# Mutations in a minibinder against a cyanobacterial low-complexity protein

A lone tryptophan stood out at the binding site, among loops rich in arginine, acidic residues and small side chains. The target was a low-complexity protein from Cyanophyceae, and the binder was a helical miniprotein of 74 residues. All structures and effects on binding described here were computed, not measured.

Target sequence: MNRDELIRRYAAGERNFSGVNLDVDLSGIDLSGADFSGNKMDEFYFARAILKRASFVNTRLAQSCLNVADLTEADLRGADLRRASLDVANLANADLRGARFYETSFDRANLTGANLSGTDLGGCIMWEANLTGANLEGSSLRRTAFRNTIMPDGTIRNS

Starting binder sequence: MSVEEKMSKLLSKEEYKEFIRDNPRAPEVHLELAEEHGLSLEEAKKVAKEVLKAYEQGKNRNFRIIFYEVVERL

Modelled complex:
């Protein structure tokens, strides 16, 4: 399914794209509420996409670009985000439980209220990220890169 | 000197617009990574141009990955 066909089907009300092979450039489109769960989307390009409440449950997103994307309330449970870039992304209230990270960048990302409980954030870049109200219970922060990062309780952390 | 002024030594105005189009953090991080890796001005310029080349080819636009791959080949 190419980009134009995806846009047409979405405009027609279609939301379930689980199991659909898509072209890699999905930048700048509004795909809010779309279901991409289980898809192989490694190295996909979602820059500036609007993905509010989209589902990426168990989706492969390794080395993808989600910079400046709006992932407010997105379901990212079990997503593979290793080496992905989410710089300046909005992840407010997103669910990231079970997601995999390594060298993942959240530089200046909004993670307010996000659920990161039980995750291993080792090797992540959190420079200037906002984690206010985020759930980090049971998470590992060993070797996470903090610089002017707002922590869940509102304090500033520098590693 | 501002990040934009420093980047003007590396990229033309048109190249800079493309460099930041999908990652407003890229200029600041590029300069920081170039300094951390001890790159000369010429090397930093080369890396930035290779990032733009990858963008033009429709490749992965995770600029940090491209940066490290290019630096590895210097």
């Amino acid at each position: 399914m190419n980009r134009d066909e995806l846009i047409r089907r979405y405009a027609a009300g279609e939301r379930n794209f689980s199991g659909v092979n898509l072209d890699v450039d999905l930048s700048g489109i509004d795909l809010s509420g779309a279901d991409f769960s289980g898809n192989k989307m490694d190295e996909f390009y979602f820059a500036r996409a609007i993905l509010k409440r989209a589902s990426f449950v168990n989706t492969r997103l390794a080395q993808s670009c989600l910079n400046v994307a709006d992932l407010t309330e997105a379901d990212l449970r079990g997503a593979d985000l290793r080496r992905a870039s989410l710089d300046v992304a909005n992840l407010a209230n997103a669910d990231l439980r079970g997601a995999r990270f390594y060298e993942t960048s959240f530089d200046r990302a909004n993670l307010t209220g996000a659920n990161l409980s039980g995750t291993d954030l080792g090797g992540c870049i959190m420079w200037e990220a906002n984690l206010t109200g985020a759930n980090l219970e049971g998470s590992s922060l060993r070797r996470t890169a903090f610089r002017n990062t707002i922590m869940p309780d509102g304090t500033i952390r520098n590693s | 000197m501002s990040v934009e002024e420093k980047m003007s030594k590396l990229l033309s105005k048109e190249e800079y617009k493309e460099f930041i189009r999908d990652n407003p953090r890229a200029p600041e991080v590029h300069l920081e990574l170039a300094e951390e890796h001890g790159l000369s001005l010429e090397e930093a310029k080369k890396v930035a141009k290779e990032v733009l080349k990858a963008y033009e080819q429709g490749k992965n636009r995770n600029f940090r990955i491209i940066f490290y791959e290019v630096v590895e080949r210097l």

In the starting model, binder residues 21 to 32, spanning the end of helix 2, a loop and part of helix 3, reached from target Tyr45 and Arg48 to Trp127 and Arg147. Binder residues 61 to 65, leading into helix 5, formed a second patch. Each design was made from, and compared with, the best sequence so far, called the parent sequence. All mutations were in the binder.

## 1. Lysine 6 to phenylalanine

Changing lysine 6 to phenylalanine gave a design expected to be a much stronger binder, and it became the parent sequence. Neither side chain, in helix 1, made steady contact with the target. Elsewhere, binder Asn23 moved its hydrogen bond from target Asp87 to Asn67, and binder Arg25 settled against Asp87. The effect was presumably indirect, perhaps through the packing of the binder's own helices.

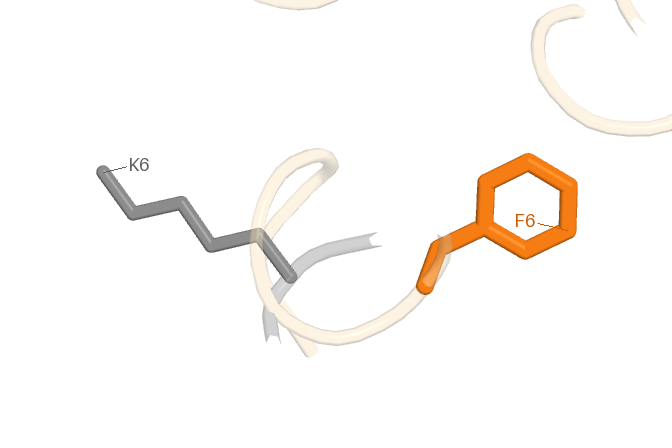
Lysine 6 to phenylalanine, with the old side chain gray and the new one orange; target residues, blue in the close-ups, are too distant to be drawn here. Here and below, any dashes link polar atoms that lie close in one sampled model; only those that persist from model to model count as bonds in the text.

## 2. Aspartate 22 to leucine

Mutating aspartate 22 to leucine was predicted to be very damaging. In helix 2, the aspartate had formed a hydrogen bond with target Tyr45 and a salt bridge with Arg48, resting against Ala47 while its backbone bonded to Asn67. Leucine is similar in size but cannot make those polar side-chain interactions, which may explain why the complex could no longer be modelled with confidence.

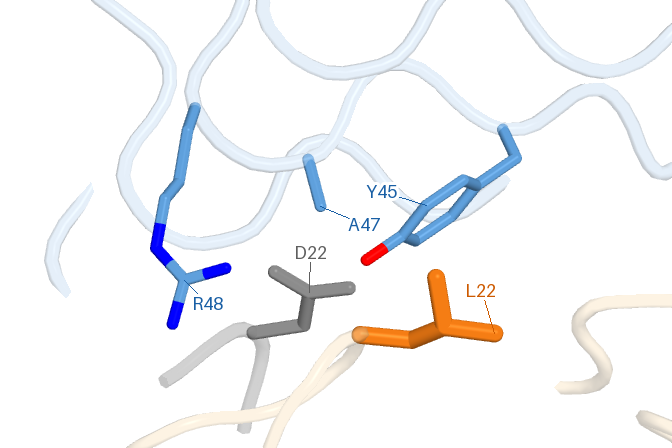
Aspartate 22 to leucine, with target Tyr45, Ala47 and Arg48.

## 3. Arginine 21 to tryptophan and valine 29 to isoleucine

With arginine 21 changed to tryptophan and valine 29 to isoleucine, predicted affinity was far lower. Binder Arg21 had lain against target Arg48 despite their like charges. Tryptophan removed that repulsion, kept the contact and added a backbone hydrogen bond, while position 29, in helix 3, stayed peripheral. However, binder Asn23 lost target Asn67, and binder Arg25 lost Asp87 and Val88, suggesting that the added bulk displaced neighbouring contacts.

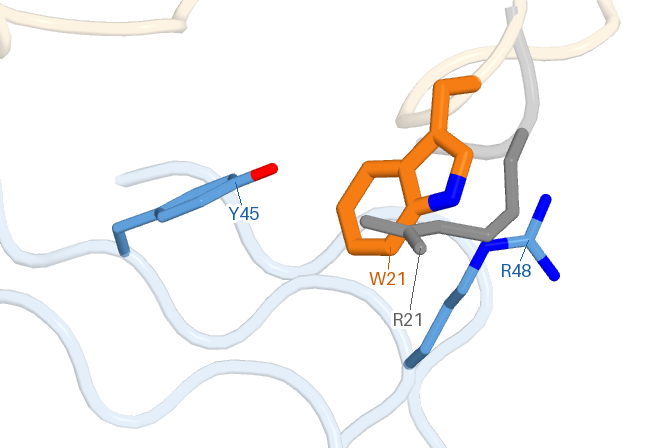
Arginine 21 to tryptophan, with target Tyr45 and Arg48.

## 4. Aspartate 22 to glycine and asparagine 60 to glycine

The design combining aspartate 22 to glycine with asparagine 60 to glycine scored far below the parent sequence in predicted binding. Both binder residues had touched target Tyr45, Asn60 doing so from a loop. No reliable binding arrangement emerged. Glycine removes the side chain and loosens the backbone, and either effect could have contributed.

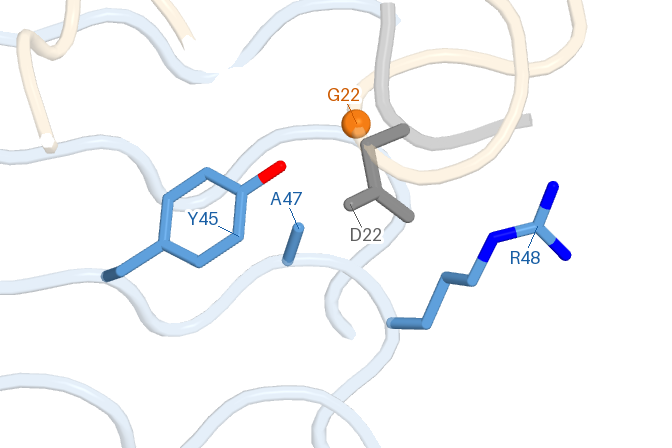
Aspartate 22 to glycine, with target Tyr45, Ala47 and Arg48.

## 5. Arginine 25 to proline

The mutation of arginine 25 to proline was predicted to be very harmful. From helix 3, the arginine had stretched across target Asp87, Val88 and Arg108 and formed a salt bridge with Asp107. Proline has neither that reach nor the charge, a likely reason why the binder's position became uncertain.

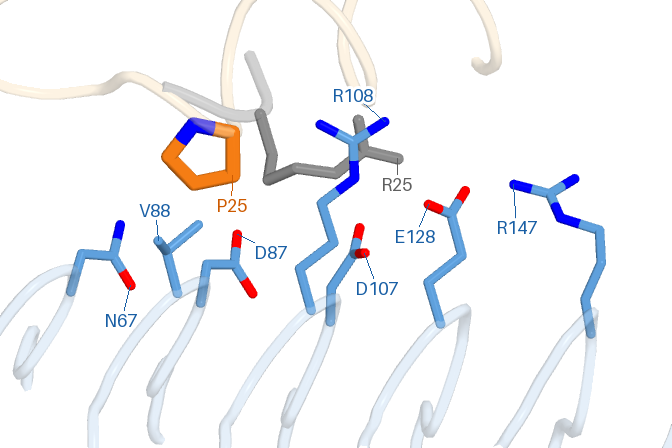
Arginine 25 to proline, laid onto the parent's pose, near target Asp87, Val88, Asp107 and Arg108.

## 6. Arginine 61 to glutamate and arginine 64 to lysine

Changing arginine 61 to glutamate and arginine 64 to lysine produced a design expected to be a weaker binder. In helix 5, Lys64 preserved the salt bridges to target Asp87 and Asp107 and the hydrogen bond to Ser105. Loop position 61 only grazed the target in either form, but neighbouring binder Asn62 lost its hydrogen bond to the backbone of target Arg83. The cost could not be assigned to either mutation.

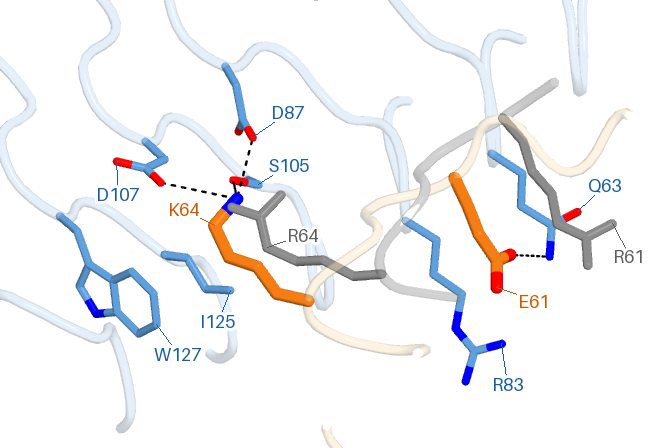
Arginine 64 to lysine and arginine 61 to glutamate, with target Gln63, Arg83, Asp87, Ser105 and Asp107.

## 7. Arginine 21 to glutamate and glutamate 32 to tyrosine

Predicted affinity was much lower after mutating arginine 21 to glutamate and glutamate 32 to tyrosine. Although its charge complemented target Arg48, Glu21 did not pair with it and merely brushed target Val68. In helix 3, Tyr32 gained contact with target Trp127 but gave up the salt bridge to Arg147, which binder Glu28 took up. Binder Arg25 again lost target Asp87 and Val88, so the changes extended beyond the mutated positions.

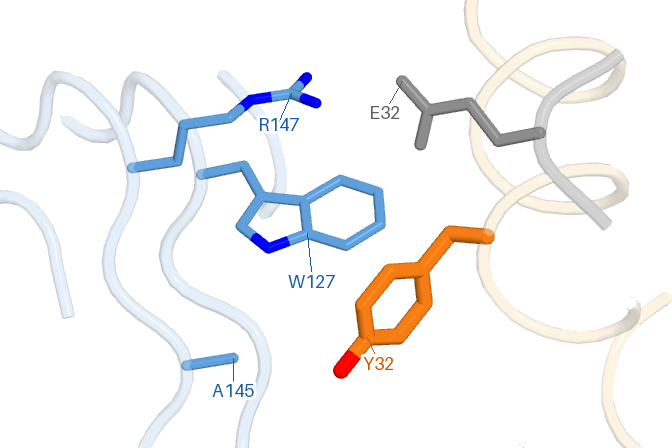
Glutamate 32 to tyrosine, with target Trp127, Ala145 and Arg147.

## 8. Aspartate 22 to arginine and asparagine 23 to glutamine

Together, aspartate 22 to arginine and asparagine 23 to glutamine were predicted to be severely damaging. The first put a positive charge where the binder had paired with target Arg48, and the second lengthened the loop residue that had bonded to target Asn67. The modelled placement was unreliable. Loss of the aspartate could have sufficed, so the effect of glutamine remained unknown.

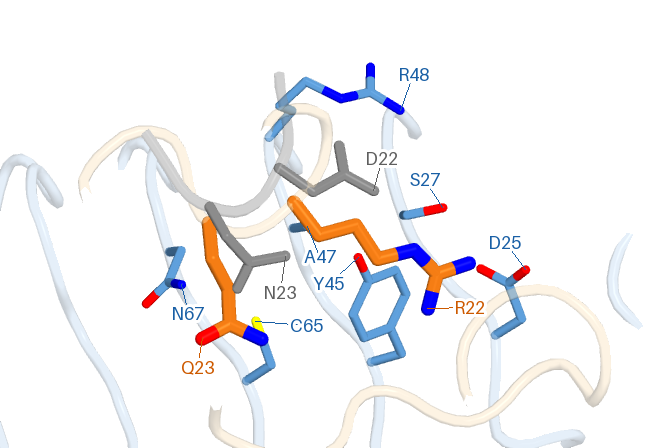
Aspartate 22 to arginine and asparagine 23 to glutamine, laid onto the parent's pose, near target Tyr45, Arg48 and Asn67.

## 9. Aspartate 22 to lysine

A design carrying only aspartate 22 to lysine was expected to be a far weaker binder. It could not be placed on the target with confidence. The charge reversal probably replaced attraction to target Arg48 with repulsion, while removing the carboxylate that had accepted a hydrogen bond from target Tyr45.

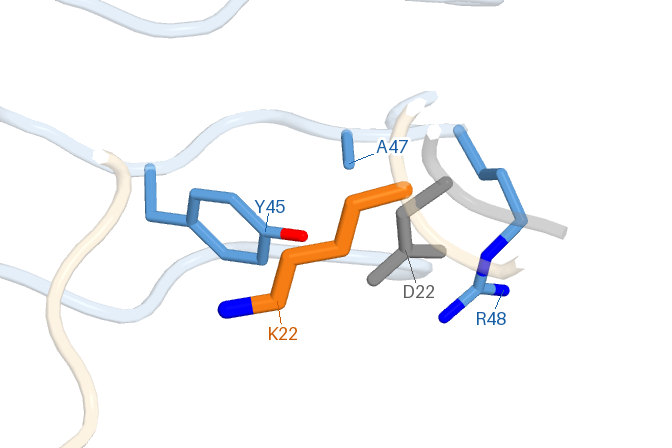
Aspartate 22 to lysine, with target Tyr45, Ala47 and Arg48.

## 10. Proline 24 to glycine and isoleucine 65 to valine

The pairing of proline 24 to glycine with isoleucine 65 to valine scored well below the parent sequence in modelled affinity. The proline ring had rested on target Val68 and Val88, whereas glycine made no lasting contact and probably left the loop more flexible. In helix 5, the smaller Val65 kept target Gln63 but lost Arg83. Both patches thus gave up packing.

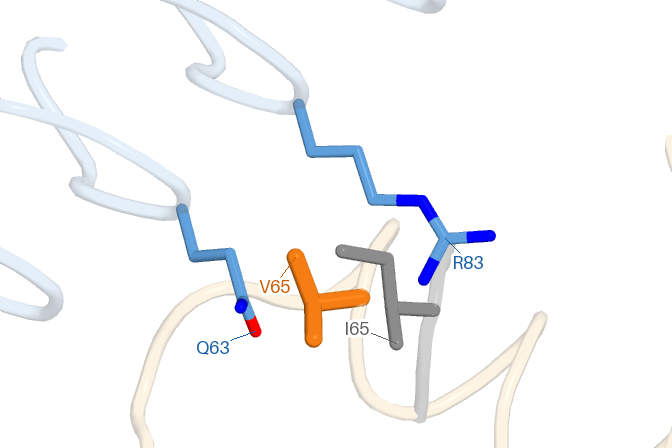
Isoleucine 65 to valine, with target Gln63 and Arg83.

## 11. Arginine 25 to lysine

Replacing arginine 25 with lysine was predicted to be highly damaging. Despite the retained charge, no dependable complex was obtained. Together with the proline result, this suggested that the position needed arginine's broad, flat guanidinium group to pair with target Asp107 while lying across Asp87, Val88 and Arg108.

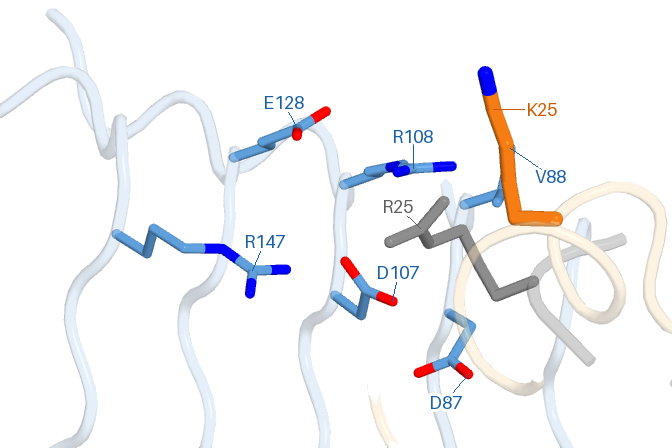
Arginine 25 to lysine, with target Asp87, Val88, Asp107 and Arg108.

## 12. Aspartate 22 to tyrosine and arginine 64 to tyrosine

When aspartate 22 and arginine 64 were both changed to tyrosine, predicted affinity was far lower. The neutral rings could not reproduce the salt bridges from binder Asp22 to target Arg48, or from binder Arg64 to target Asp87 and Asp107. The binding geometry was left unresolved, and the contribution of position 64 could not be separated.

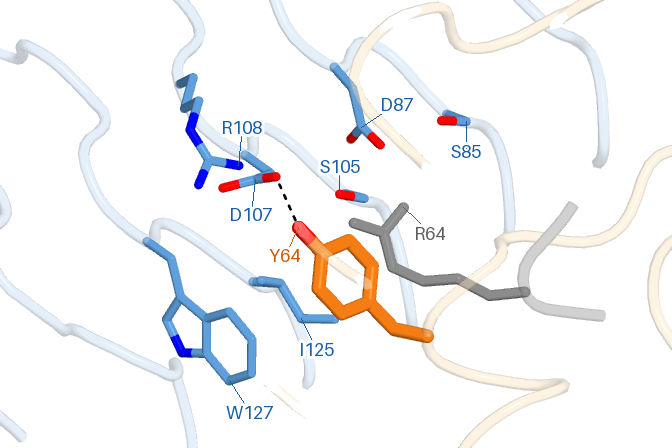
Arginine 64 to tyrosine, with target Asp87, Ser105, Asp107 and Ile125.

## 13. Aspartate 22 to alanine and asparagine 62 to histidine

The combination of aspartate 22 to alanine and asparagine 62 to histidine was predicted to be very harmful. Binder Asn62 had lain against target Ser85 and bonded to the backbone of Arg83, a fit that a larger ring might disturb. The model gave no trustworthy placement, but other designs lacking Asp22 had behaved alike, so little was learned about histidine.

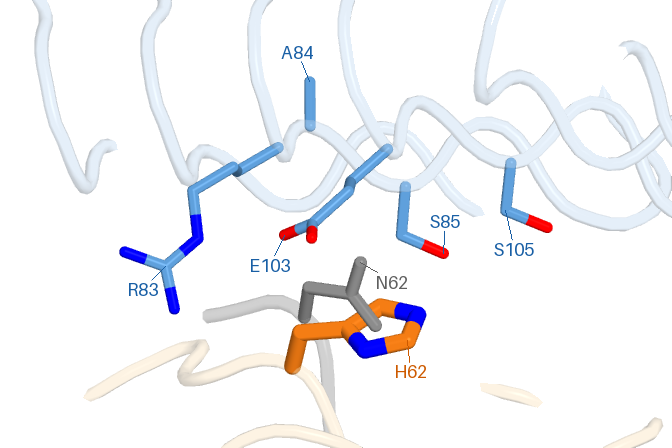
Asparagine 62 to histidine, laid onto the parent's pose, near target Arg83, Ala84 and Ser85.

## 14. Aspartate 22 to serine

With aspartate 22 mutated to serine, the design was expected to be a much weaker binder. Its position on the target was again uncertain. Serine can form hydrogen bonds but is shorter and uncharged, which suggested that polarity alone could not replace a carboxylate reaching both target Tyr45 and Arg48.

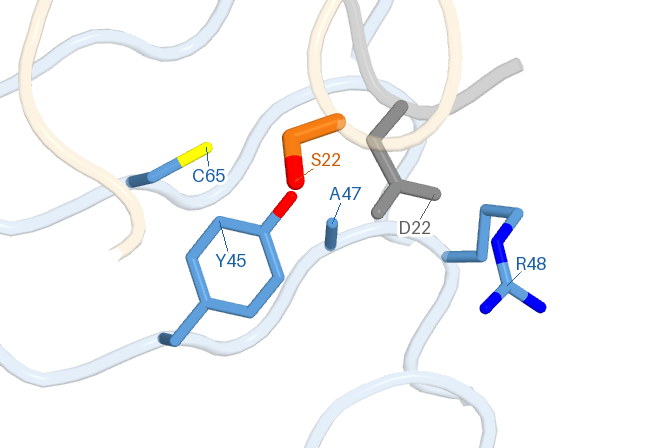
Aspartate 22 to serine, with target Tyr45, Ala47, Arg48 and Cys65.

## 15. Asparagine 60 to arginine and isoleucine 65 to valine

Mutating asparagine 60 to arginine and isoleucine 65 to valine was predicted to be advantageous, and both were carried forward. Arg60 kept the contact with target Tyr45, perhaps offering the ring a broader surface. This time Val65 touched both target Gln63 and Arg83. Binder Glu32 gained contact with target Trp127, and binder Arg64 traded contact with Ile125 for a hydrogen bond to Ser85. Valine's presence here pointed to Gly24 as the likelier liability in design 10.

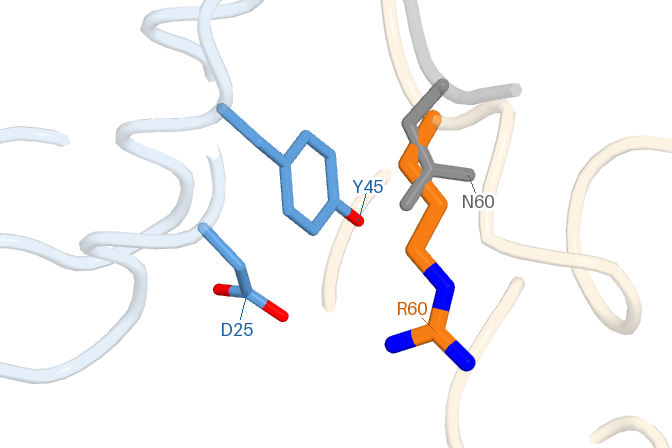
Asparagine 60 to arginine, with target Asp25 and Tyr45.

## 16. Glutamate 56 to serine and tyrosine 68 to lysine

The design with glutamate 56 to serine and tyrosine 68 to lysine scored far below the new parent sequence in predicted binding. Position 56, in helix 4, had no steady target contact in either form. In helix 5, Tyr68 had only skimmed target Arg83, and lysine brought a like charge near it. Binder Pro24 also lost target Val88. Repulsion, or a less stable helix 4 with serine, could have been responsible.

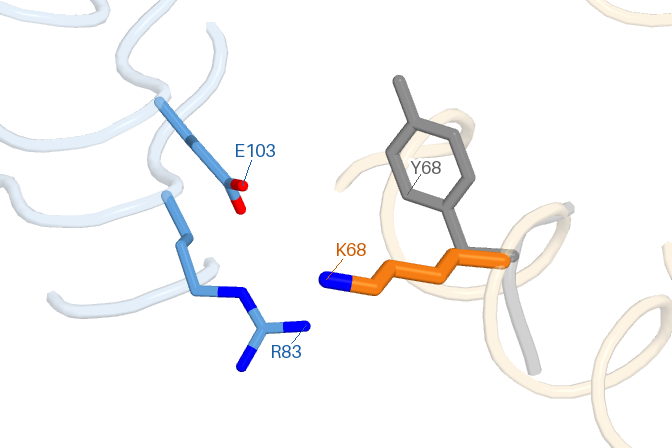
Tyrosine 68 to lysine, with target Arg83 and Glu103.

## 17. Histidine 30 to leucine and tyrosine 68 to lysine

Predicted affinity was higher with histidine 30 changed to leucine and tyrosine 68 to lysine, and this design became the parent sequence. Here Lys68 formed a salt bridge with target Glu103. Position 30 stayed off the interface, where leucine may have stabilized helix 3. Neither mutation was tested alone, but the contrast with design 16 suggested that the effect of Lys68 depended on the rest of the binder.

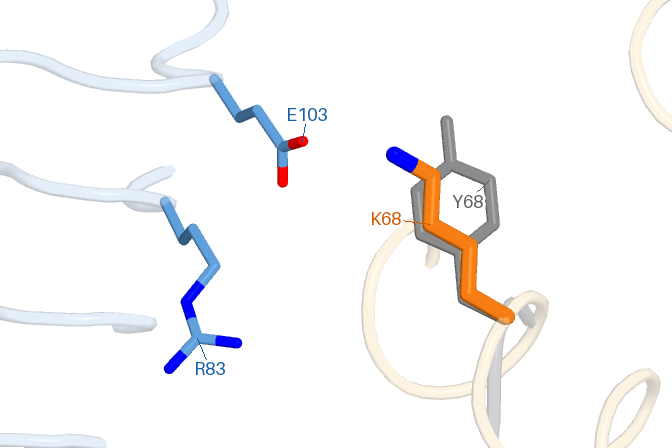
Tyrosine 68 to lysine, with target Arg83 and Glu103.

## 18. Arginine 60 to asparagine

Reverting arginine 60 to asparagine was predicted to be harmful. Both side chains lay against target Tyr45, so the contacts did not explain the difference. The single mutation nevertheless showed that the predictions preferred arginine here, possibly because its long, cationic side chain suited the aromatic ring.

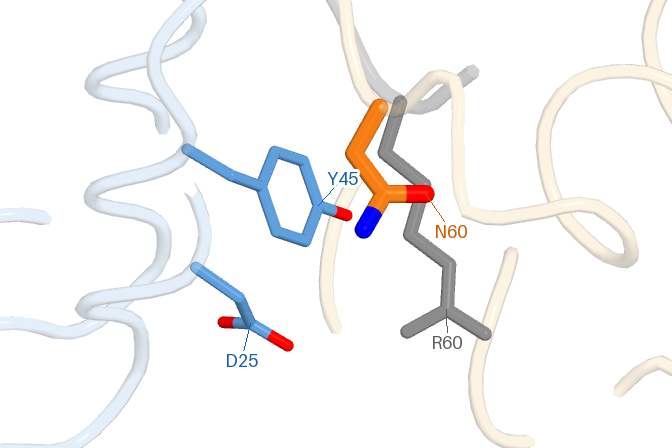
Arginine 60 to asparagine, with target Asp25 and Tyr45.

## 19. Arginine 21 to leucine and glutamate 32 to aspartate

Changing arginine 21 to leucine and glutamate 32 to aspartate gave a design expected to be a far weaker binder. Leu21 made no steady target contact. Asp32 kept the negative charge but, probably being too short, lost the salt bridge to target Arg147 and scarcely reached Trp127. Binder Pro24 also came away from target Val68 and Val88.

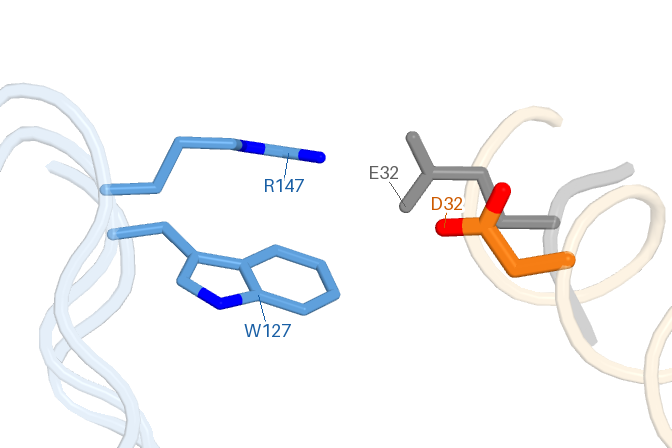
Glutamate 32 to aspartate, with target Trp127 and Arg147.

## The final design and the preferences of the site

Design 17 was the best overall, with a confidently modelled interface and a predicted affinity far higher than that of the starting binder. It carried Phe6, Leu30, Arg60, Val65 and Lys68.

Final binder sequence: MSVEEFMSKLLSKEEYKEFIRDNPRAPEVLLELAEEHGLSLEEAKKVAKEVLKAYEQGKRRNFRVIFKEVVERL

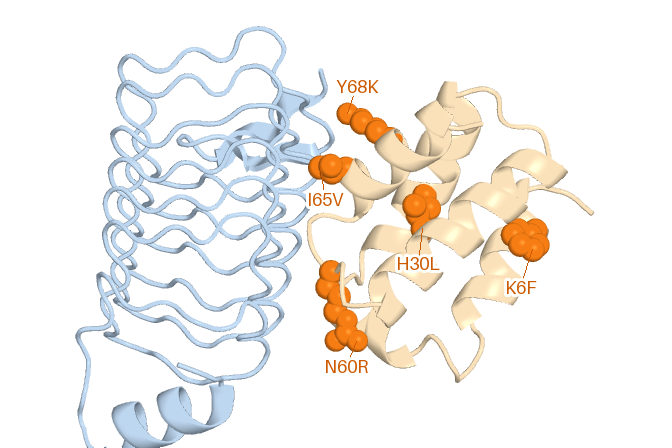
The final complex, with the target pale blue, the binder pale orange and the side chains that differ from the start as orange spheres.

The predictions most clearly favored aspartate at binder position 22, facing target Tyr45 and Arg48, and arginine at position 25, pairing with target Asp107. Every replacement tried at either position was predicted to be very damaging, even lysine for arginine. They also favored arginine over asparagine at position 60, against target Tyr45, and phenylalanine over lysine at position 6, away from the interface.

Evidence for the other positions came from paired mutations and was less certain. The favored designs had Asn23 bonding to target Asn67, Pro24 on target Val68 and Val88, and a glutamate at position 32 long enough to reach target Trp127 and Arg147. In the second patch, they had Asn62 at the backbone of target Arg83, Arg64 bridging target Asp87 and Asp107, and a branched hydrophobic residue at position 65 against target Gln63 and Arg83. Lys68 was favored alongside Leu30, where it reached target Glu103.

The predictions argued against shortening or neutralizing the salt-bridging side chains and against glycine at the interface. They also gave no support for removing binder Arg21 merely because it lay near target Arg48, since every design that replaced it, always with a second mutation, was expected to bind far more weakly.